# Editing an antibody against adenosylmethionine decarboxylase

The target is adenosylmethionine decarboxylase from Pseudomonadota, an enzyme of polyamine biosynthesis. The site is largely helical, with a stretch rich in acidic residues beside another that carries several arginines.

Target sequence: MNGLHLIADLYGCRAASPVLIDCEHLETLCVEECRDAGLTPLGAYFYQFRDENGAPAGVTGTVVLAESHLAIHTWPETGDVTLDVYVCNFSRDNGDCARQVYARVIAALNPSERVEHEVTRGRLPVEA

Starting antibody Fv: VH: EVQLVESGGGVVQPGRSLRLSCAASEFTFSDYSMHWVRQAPGKGLEWVALIRFTGYFQYYADSVKGRFTISRDNSKNTLYLQMNSLRAEDTAVYYCARDPTTSSRRYNYLDVWGQGTTVTVSS VL: EIVMTQSPAFMSATPGDKVNISCKASQDILNFLNWYQQKPGEAAIFIIQEASKLAPGISPRFSGSGYGTDFTLTINNIESEDAAYYFCLQFLIHPNTFGGGTKVEIK

This is the structural model for those sequences.
Amino acid sequence: MNGLHLIADLYGCRAASPVLIDCEHLETLCVEECRDAGLTPLGAYFYQFRDENGAPAGVTGTVVLAESHLAIHTWPETGDVTLDVYVCNFSRDNGDCARQVYARVIAALNPSERVEHEVTRGRLPVEA
Amino acid sequence: EVQLVESGGGVVQPGRSLRLSCAASEFTFSDYSMHWVRQAPGKGLEWVALIRFTGYFQYYADSVKGRFTISRDNSKNTLYLQMNSLRAEDTAVYYCARDPTTSSRRYNYLDVWGQGTTVTVSS
Amino acid sequence: EIVMTQSPAFMSATPGDKVNISCKASQDILNFLNWYQQKPGEAAIFIIQEASKLAPGISPRFSGSGYGTDFTLTINNIESEDAAYYFCLQFLIHPNTFGGGTKVEIK
Repeated sequence: MNGLHLIADLYGCRAASPVLIDCEHLETLCVEECRDAGLTPLGAYFYQFRDENGAPAGVTGTVVLAESHLAIHTWPETGDVTLDVYVCNFSRDNGDCARQVYARVIAALNPSERVEHEVTRGRLPVEA
Repeated sequence: EVQLVESGGGVVQPGRSLRLSCAASEFTFSDYSMHWVRQAPGKGLEWVALIRFTGYFQYYADSVKGRFTISRDNSKNTLYLQMNSLRAEDTAVYYCARDPTTSSRRYNYLDVWGQGTTVTVSS
Repeated sequence: EIVMTQSPAFMSATPGDKVNISCKASQDILNFLNWYQQKPGEAAIFIIQEASKLAPGISPRFSGSGYGTDFTLTINNIESEDAAYYFCLQFLIHPNTFGGGTKVEIK
């Protein structure tokens, strides 16, 4: 059993498009990159936060993939973003697809600083 | 047969502008992301710009960022490159190329190229 | 930007030779690398997909290998029609970047 979980905390994001603020742009970015990497989006839900004046603020969203997902949350007021990309039962091929999505979404967000984690999930052999 | 035909090249002075066009035929243009690639005389290939099939996102090489604008009109099956503040080093043959937008068939990245249009920037 | 470094910049070969062209990435690009052939006065065509997969209609004399940062295009039993520029392209992330190219001449 093997799952690949790519996790990023991104700071000071300076995206050229309104992906931190607008849920439609963020959803489009995430879905396009998943498709372009060869993963199959089965569905997506991106929620538009609004401030007290009704203006768009941050976004939280997920893309549902066959045996996997992408999740993302933005704080445009600080430029902070949390991103995770998970594939379960990964082969080298779909693991590379996940890494491409992860790299391309991060590049589009253009962070000034990032903290990343990679976790291999699954049961380890039990020593006798 | 899938075809891409570039036009709009010419000779211009530094600091001037040109707009290149790429007419697409024999495929569903709106399903493809589109690229510009250039080649200076006697030099190698340089990737210039990309516009995604939805039109939402554009990406540029650092050498042209802020001066060039890529765009598309899916109703006319046409890709554009607006080139402002042209410099001598922008002298090149400019190719348009397509890339599949979805599929495990990533094998075909930049699979069809046009024949190119020549831009010469000289005083 | 990810820098792609090709070597050699130029080579001359004799028909029947085996030729190796190197492409090195400035960071890990996994297998997201294509090879292209450009004959004089023509647009490029792709010949190797995802580092190692032969493109449809391309002679099996061409092969590719590598993963991560070091990649090789191999031309076995080289023929006069193989005289061309050869370029690698990384497409892991944007901006995409080409290698500087390798000009192959056949004597």

The heavy chain (HC) and light chain (LC) are each numbered sequentially. All structures and changes in binding described here come from computation, not experiment. Each trial edits the best design so far, the template, and is compared with it.

## LC L92Y

LC Leu92, in CDR-L3, rests against target Gln100 and hydrogen-bonds through its backbone to target Arg104. With tyrosine there, predicted binding is improved, and the edit is carried forward. Tyr92 keeps those contacts, reaches Ala103 and adds a backbone hydrogen bond to Gln100. The broad ring probably covers this helix more fully.

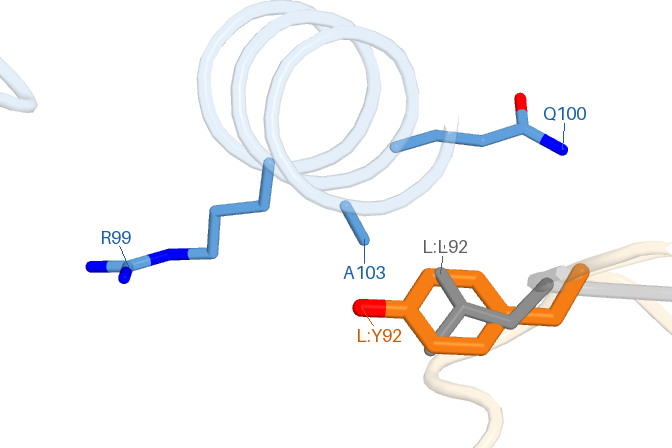
LC L92Y beside target Arg99, Gln100 and Ala103, with the old side chain gray, the new one orange and target residues blue. Each close-up shows one of several predicted models, with close polar atoms joined by dashes; the discussion ignores those that don't recur across predictions.

## HC R52K/T54K/T102S

In CDR-H2, HC Arg52 forms salt bridges with target Glu32, Glu33 and Asp36 but lies near the like-charged target Arg104. HC Thr54 contacts Thr28 and hydrogen-bonds to Glu32, while HC Thr102 in CDR-H3 grazes Arg35.

The predicted effect is positive, and all three edits enter the template. Lys52 keeps the bridges to Glu33 and Asp36, Lys54 lies along Thr28 and Glu32 with a backbone hydrogen bond to the latter, and Ser102 remains peripheral. Extra positive charge may suit this acidic helix, though no edit can be credited individually.

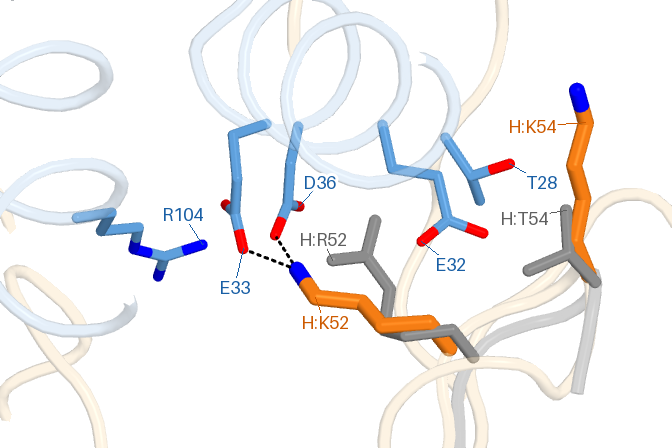
HC R52K/T54K with target Thr28, Glu32, Glu33, Asp36 and Arg104.

## HC S102T/Y107K

HC Ser102 only brushes target Arg35, and HC Tyr107 has no lasting contact. Predicted binding is essentially unchanged, so the template stays. Thr102 makes no consistent contact and Lys107 merely skims Asp36, Ala37 and Cys97, apparently too loosely for its charge to help.

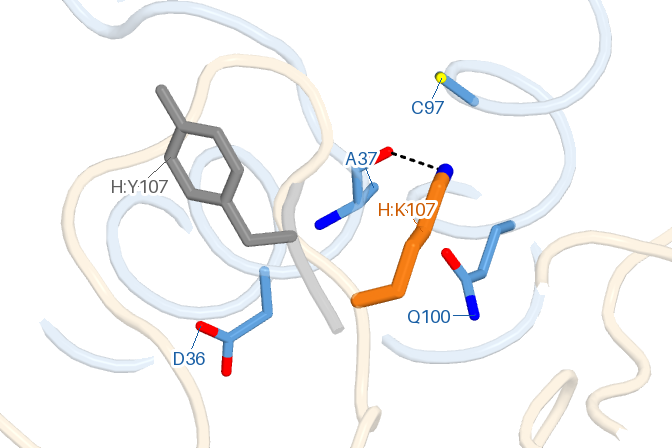
HC Y107K near target Asp36, Ala37, Cys97 and Gln100.

## LC L30R/F32H/Y92N

In CDR-L1, LC Leu30 lies against target Asp96 and Arg99, and LC Phe32 against Asp96 and Gln100. LC Tyr92 covers Gln100 and Ala103. The predicted effect is strongly negative, and the edits are dropped. No reliable pose emerges. Making all three side chains more polar plausibly disrupts their packing, but their shares cannot be separated here.

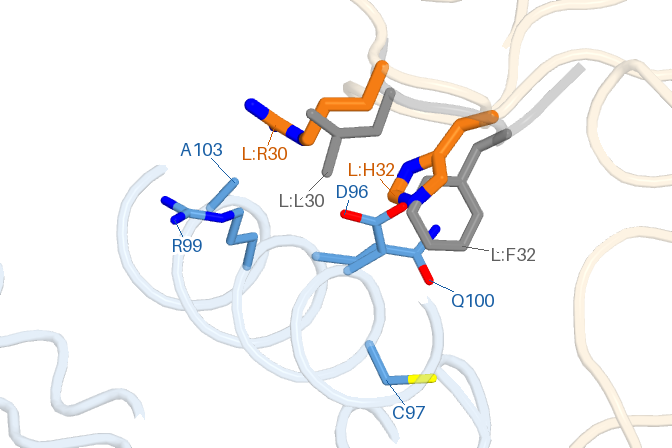
LC L30R/F32H overlaid on the template's pose, with target Asp96, Arg99 and Gln100.

## HC K52Q/K54N

HC Lys52 pairs with target Glu33 and Asp36, and HC Lys54 leans on Thr28 and Glu32. With both replaced by neutral amides, predicted binding is greatly reduced and the template is kept. The variant cannot be placed with confidence, perhaps because the loop loses the charge that complements the acidic helix.

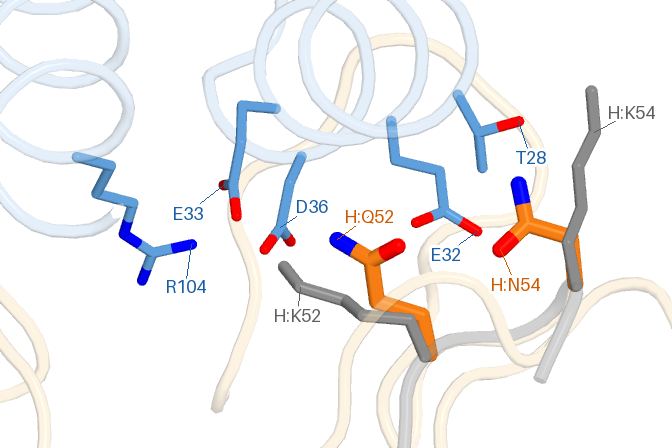
HC K52Q/K54N overlaid on the template's pose, with target Thr28, Glu32, Glu33 and Asp36.

## HC K52Y

Here HC Lys52 alone changes, giving up its salt bridges to target Glu33 and Asp36. The predicted effect is strongly negative, and lysine stays. The pose becomes uncertain. Since arginine and lysine both support a complex, the likely requirement is a flexible cation, although tyrosine's bulk may also interfere.

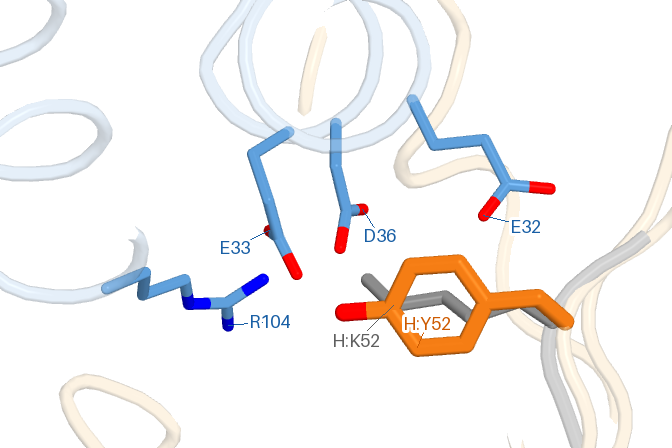
HC K52Y overlaid on the template's pose, with target Glu32, Glu33 and Asp36.

## LC Y92N

Asparagine replaces LC Tyr92, which covers target Gln100 and Ala103 and makes backbone hydrogen bonds to Gln100 and Arg104. Predicted binding is sharply reduced, and the edit is discarded. Asn92 hardly reaches Gln100 and Arg104, and the pose shifts. LC Leu30 leaves Arg99, HC Phe57 leaves His25, and HC Lys54 loses its bond to Glu32. A large side chain here seems to steady both chains.

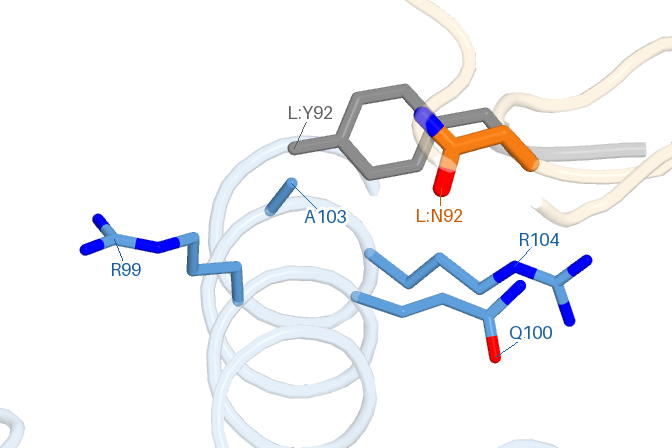
LC Y92N with target Arg99, Gln100, Ala103 and Arg104.

## HC S102T and LC I93L

Both residues make only glancing contact: HC Ser102 with target Arg35, and LC Ile93 with Ala103 and Arg104. The predicted effect is positive, making this the new template. Leu93 settles against Ala103 and Arg104, and LC His94 gains contact with Arg104, while Thr102 has no steady partner. Leucine's different branching may fit the helix better, though that edit is not tested alone.

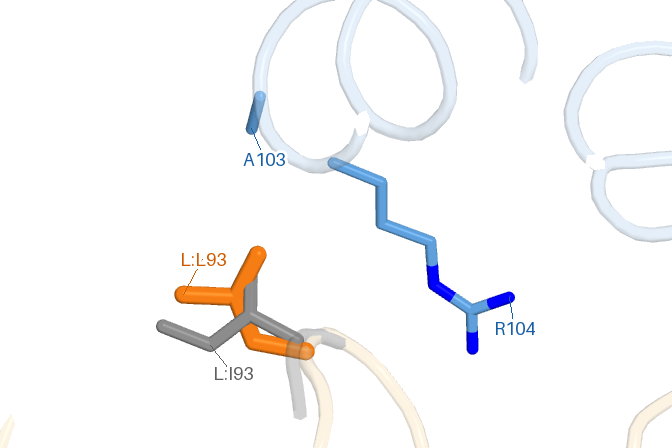
LC I93L with target Ala103 and Arg104.

## HC F57V

HC Phe57, in CDR-H2, sits among target Val19, His25, Thr28 and Leu29. Valine leaves predicted binding much reduced and is not retained. Val57 just grazes Glu32, HC Lys54 comes away from Thr28 and Glu32, and HC Tyr56 loses its hydrogen bond to Glu24. Valine is hydrophobic but probably too short to anchor the loop in this patch.

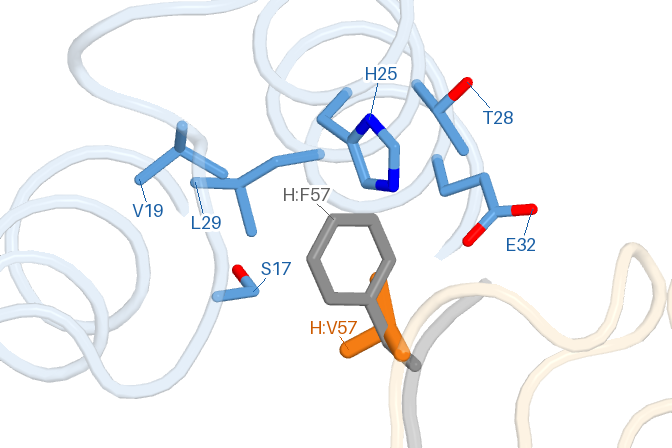
HC F57V with target Val19, His25, Thr28, Leu29 and Glu32.

## LC Y92F

This edit removes the hydroxyl from LC Tyr92, whose side chain meets target Gln100 and Ala103. The predicted effect is about neutral, and tyrosine remains. Phe92 reproduces the packing and backbone hydrogen bonds, suggesting that the ring matters and the hydroxyl is dispensable.

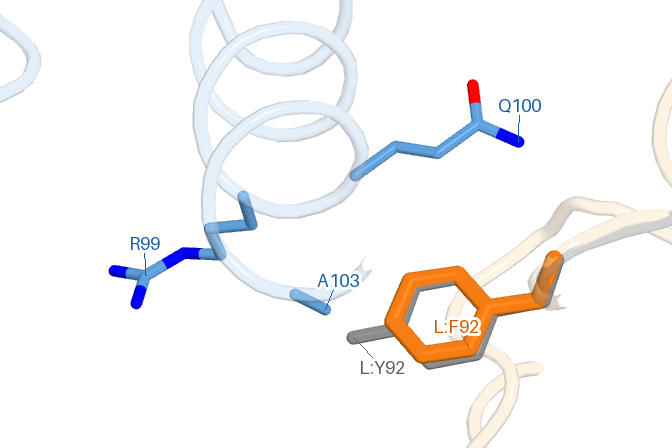
LC Y92F with target Arg99, Gln100 and Ala103.

## HC K52Y and LC F32M

HC Lys52 bridges to target Glu33 and Asp36, while LC Phe32 rests on Asp96 and Gln100. Predicted binding is greatly reduced, so the template stands. No dependable pose is found. K52Y alone behaves the same way, leaving the effect of methionine unknown.

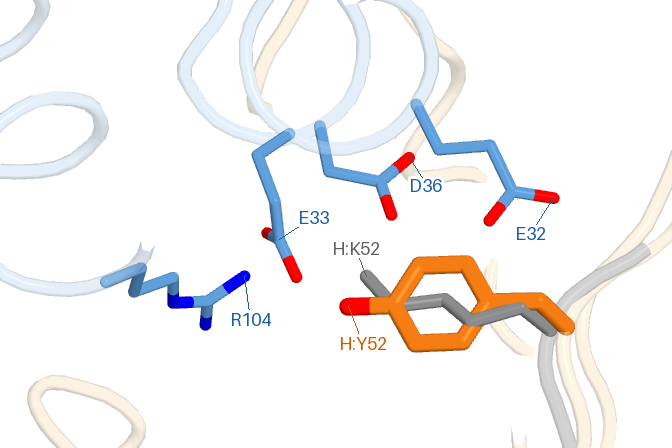
HC K52Y overlaid on the template's pose, with target Glu33, Asp36 and Arg104.

## HC R106T and LC Y92E

HC Arg106, in CDR-H3, touches target Gly38, and LC Tyr92 spans Gln100 and Ala103. The pair has a large negative predicted effect and is set aside. The binding mode is unresolved. Losing the ring is a plausible cause, as with asparagine, but R106T may contribute.

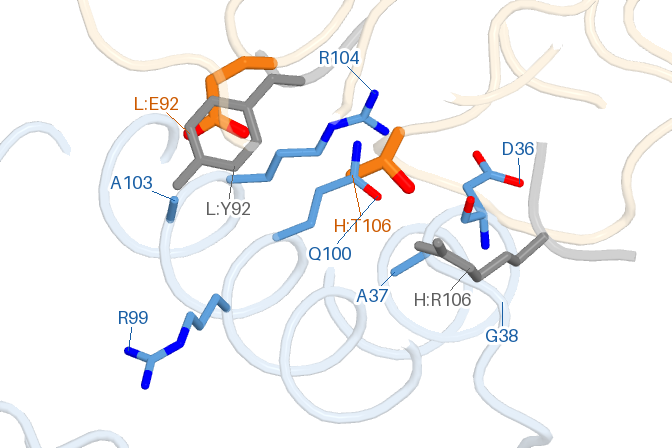
HC R106T and LC Y92E overlaid on the template's pose, with target Gly38, Gln100 and Ala103.

## HC F57N and LC Y92F

HC Phe57 occupies the patch around target Val19 and Leu29, and LC Tyr92 lies over Gln100 and Ala103. Predicted binding is reduced, and neither edit is kept. Phe92 preserves its contacts and is neutral alone, which points to F57N.

Asn57 abandons the patch and hydrogen-bonds to Glu32. HC Lys54 loses Glu32 and HC Tyr56 loses His25, while HC Arg105 gains Cys97 and the backbone of Asp93. These new contacts may explain why the loss is milder than with valine.

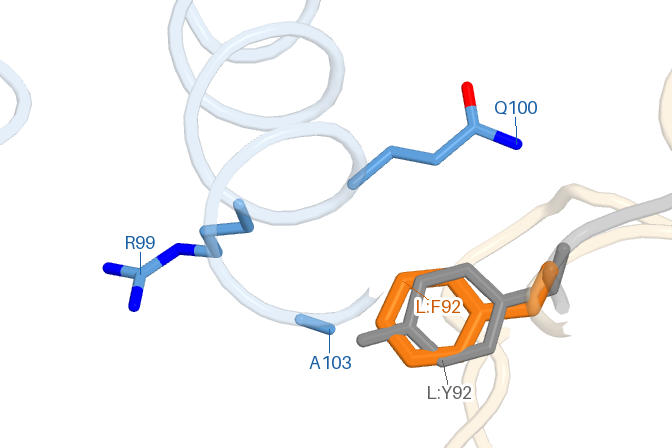
LC Y92F beside target Arg99, Gln100 and Ala103.

## HC K52Y/Y109V

HC Lys52 engages target Glu33 and Asp36, whereas HC Tyr109 in CDR-H3 has no persistent contact. The predicted effect is strongly negative, and the template is unaltered. Again no trustworthy pose results. K52Y could account for this, so little is learned about Val109.

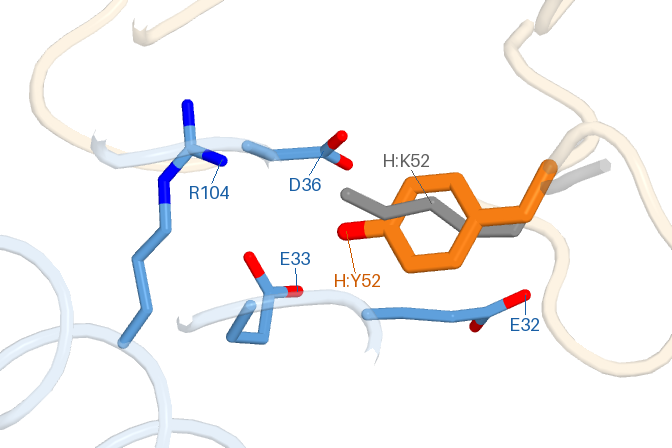
HC K52Y overlaid on the template's pose, with target Glu32, Glu33, Asp36 and Arg104.

## The resulting design

The best design carries HC R52K/T54K and LC L92Y/I93L, with HC position 102 back at threonine. Its predicted binding is greatly improved over the start, and its interface is modelled with confidence.

Final sequence: VH: EVQLVESGGGVVQPGRSLRLSCAASEFTFSDYSMHWVRQAPGKGLEWVALIKFKGYFQYYADSVKGRFTISRDNSKNTLYLQMNSLRAEDTAVYYCARDPTTSSRRYNYLDVWGQGTTVTVSS VL: EIVMTQSPAFMSATPGDKVNISCKASQDILNFLNWYQQKPGEAAIFIIQEASKLAPGISPRFSGSGYGTDFTLTINNIESEDAAYYFCLQFYLHPNTFGGGTKVEIK

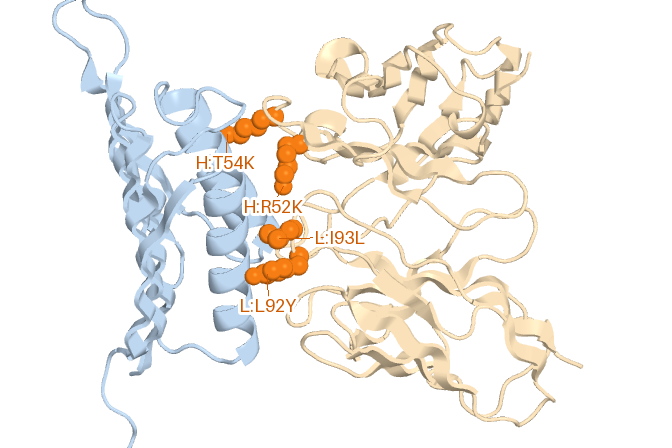
The final complex, with the target pale blue, the binder pale orange and side chains that differ from the start as orange spheres.

## What the predictions favor

On the heavy chain, the predictions favor a cation at position 52 facing target Glu33 and Asp36, and a large aromatic at 57 against Val19, His25, Thr28 and Leu29. HC Lys54 and Tyr56 extend this contact along the helix.

On the light chain, they favor tyrosine or phenylalanine at 92 over target Gln100 and Ala103, with Leu93 alongside reaching Arg104. LC Leu30, Phe32 and framework Tyr67 surround target Asp96, though none is tested singly.

The changes to avoid are neutralizing HC 52, shrinking HC 57 and placing a small polar residue at LC 92, each of which is predicted to unsettle contacts beyond the edited position.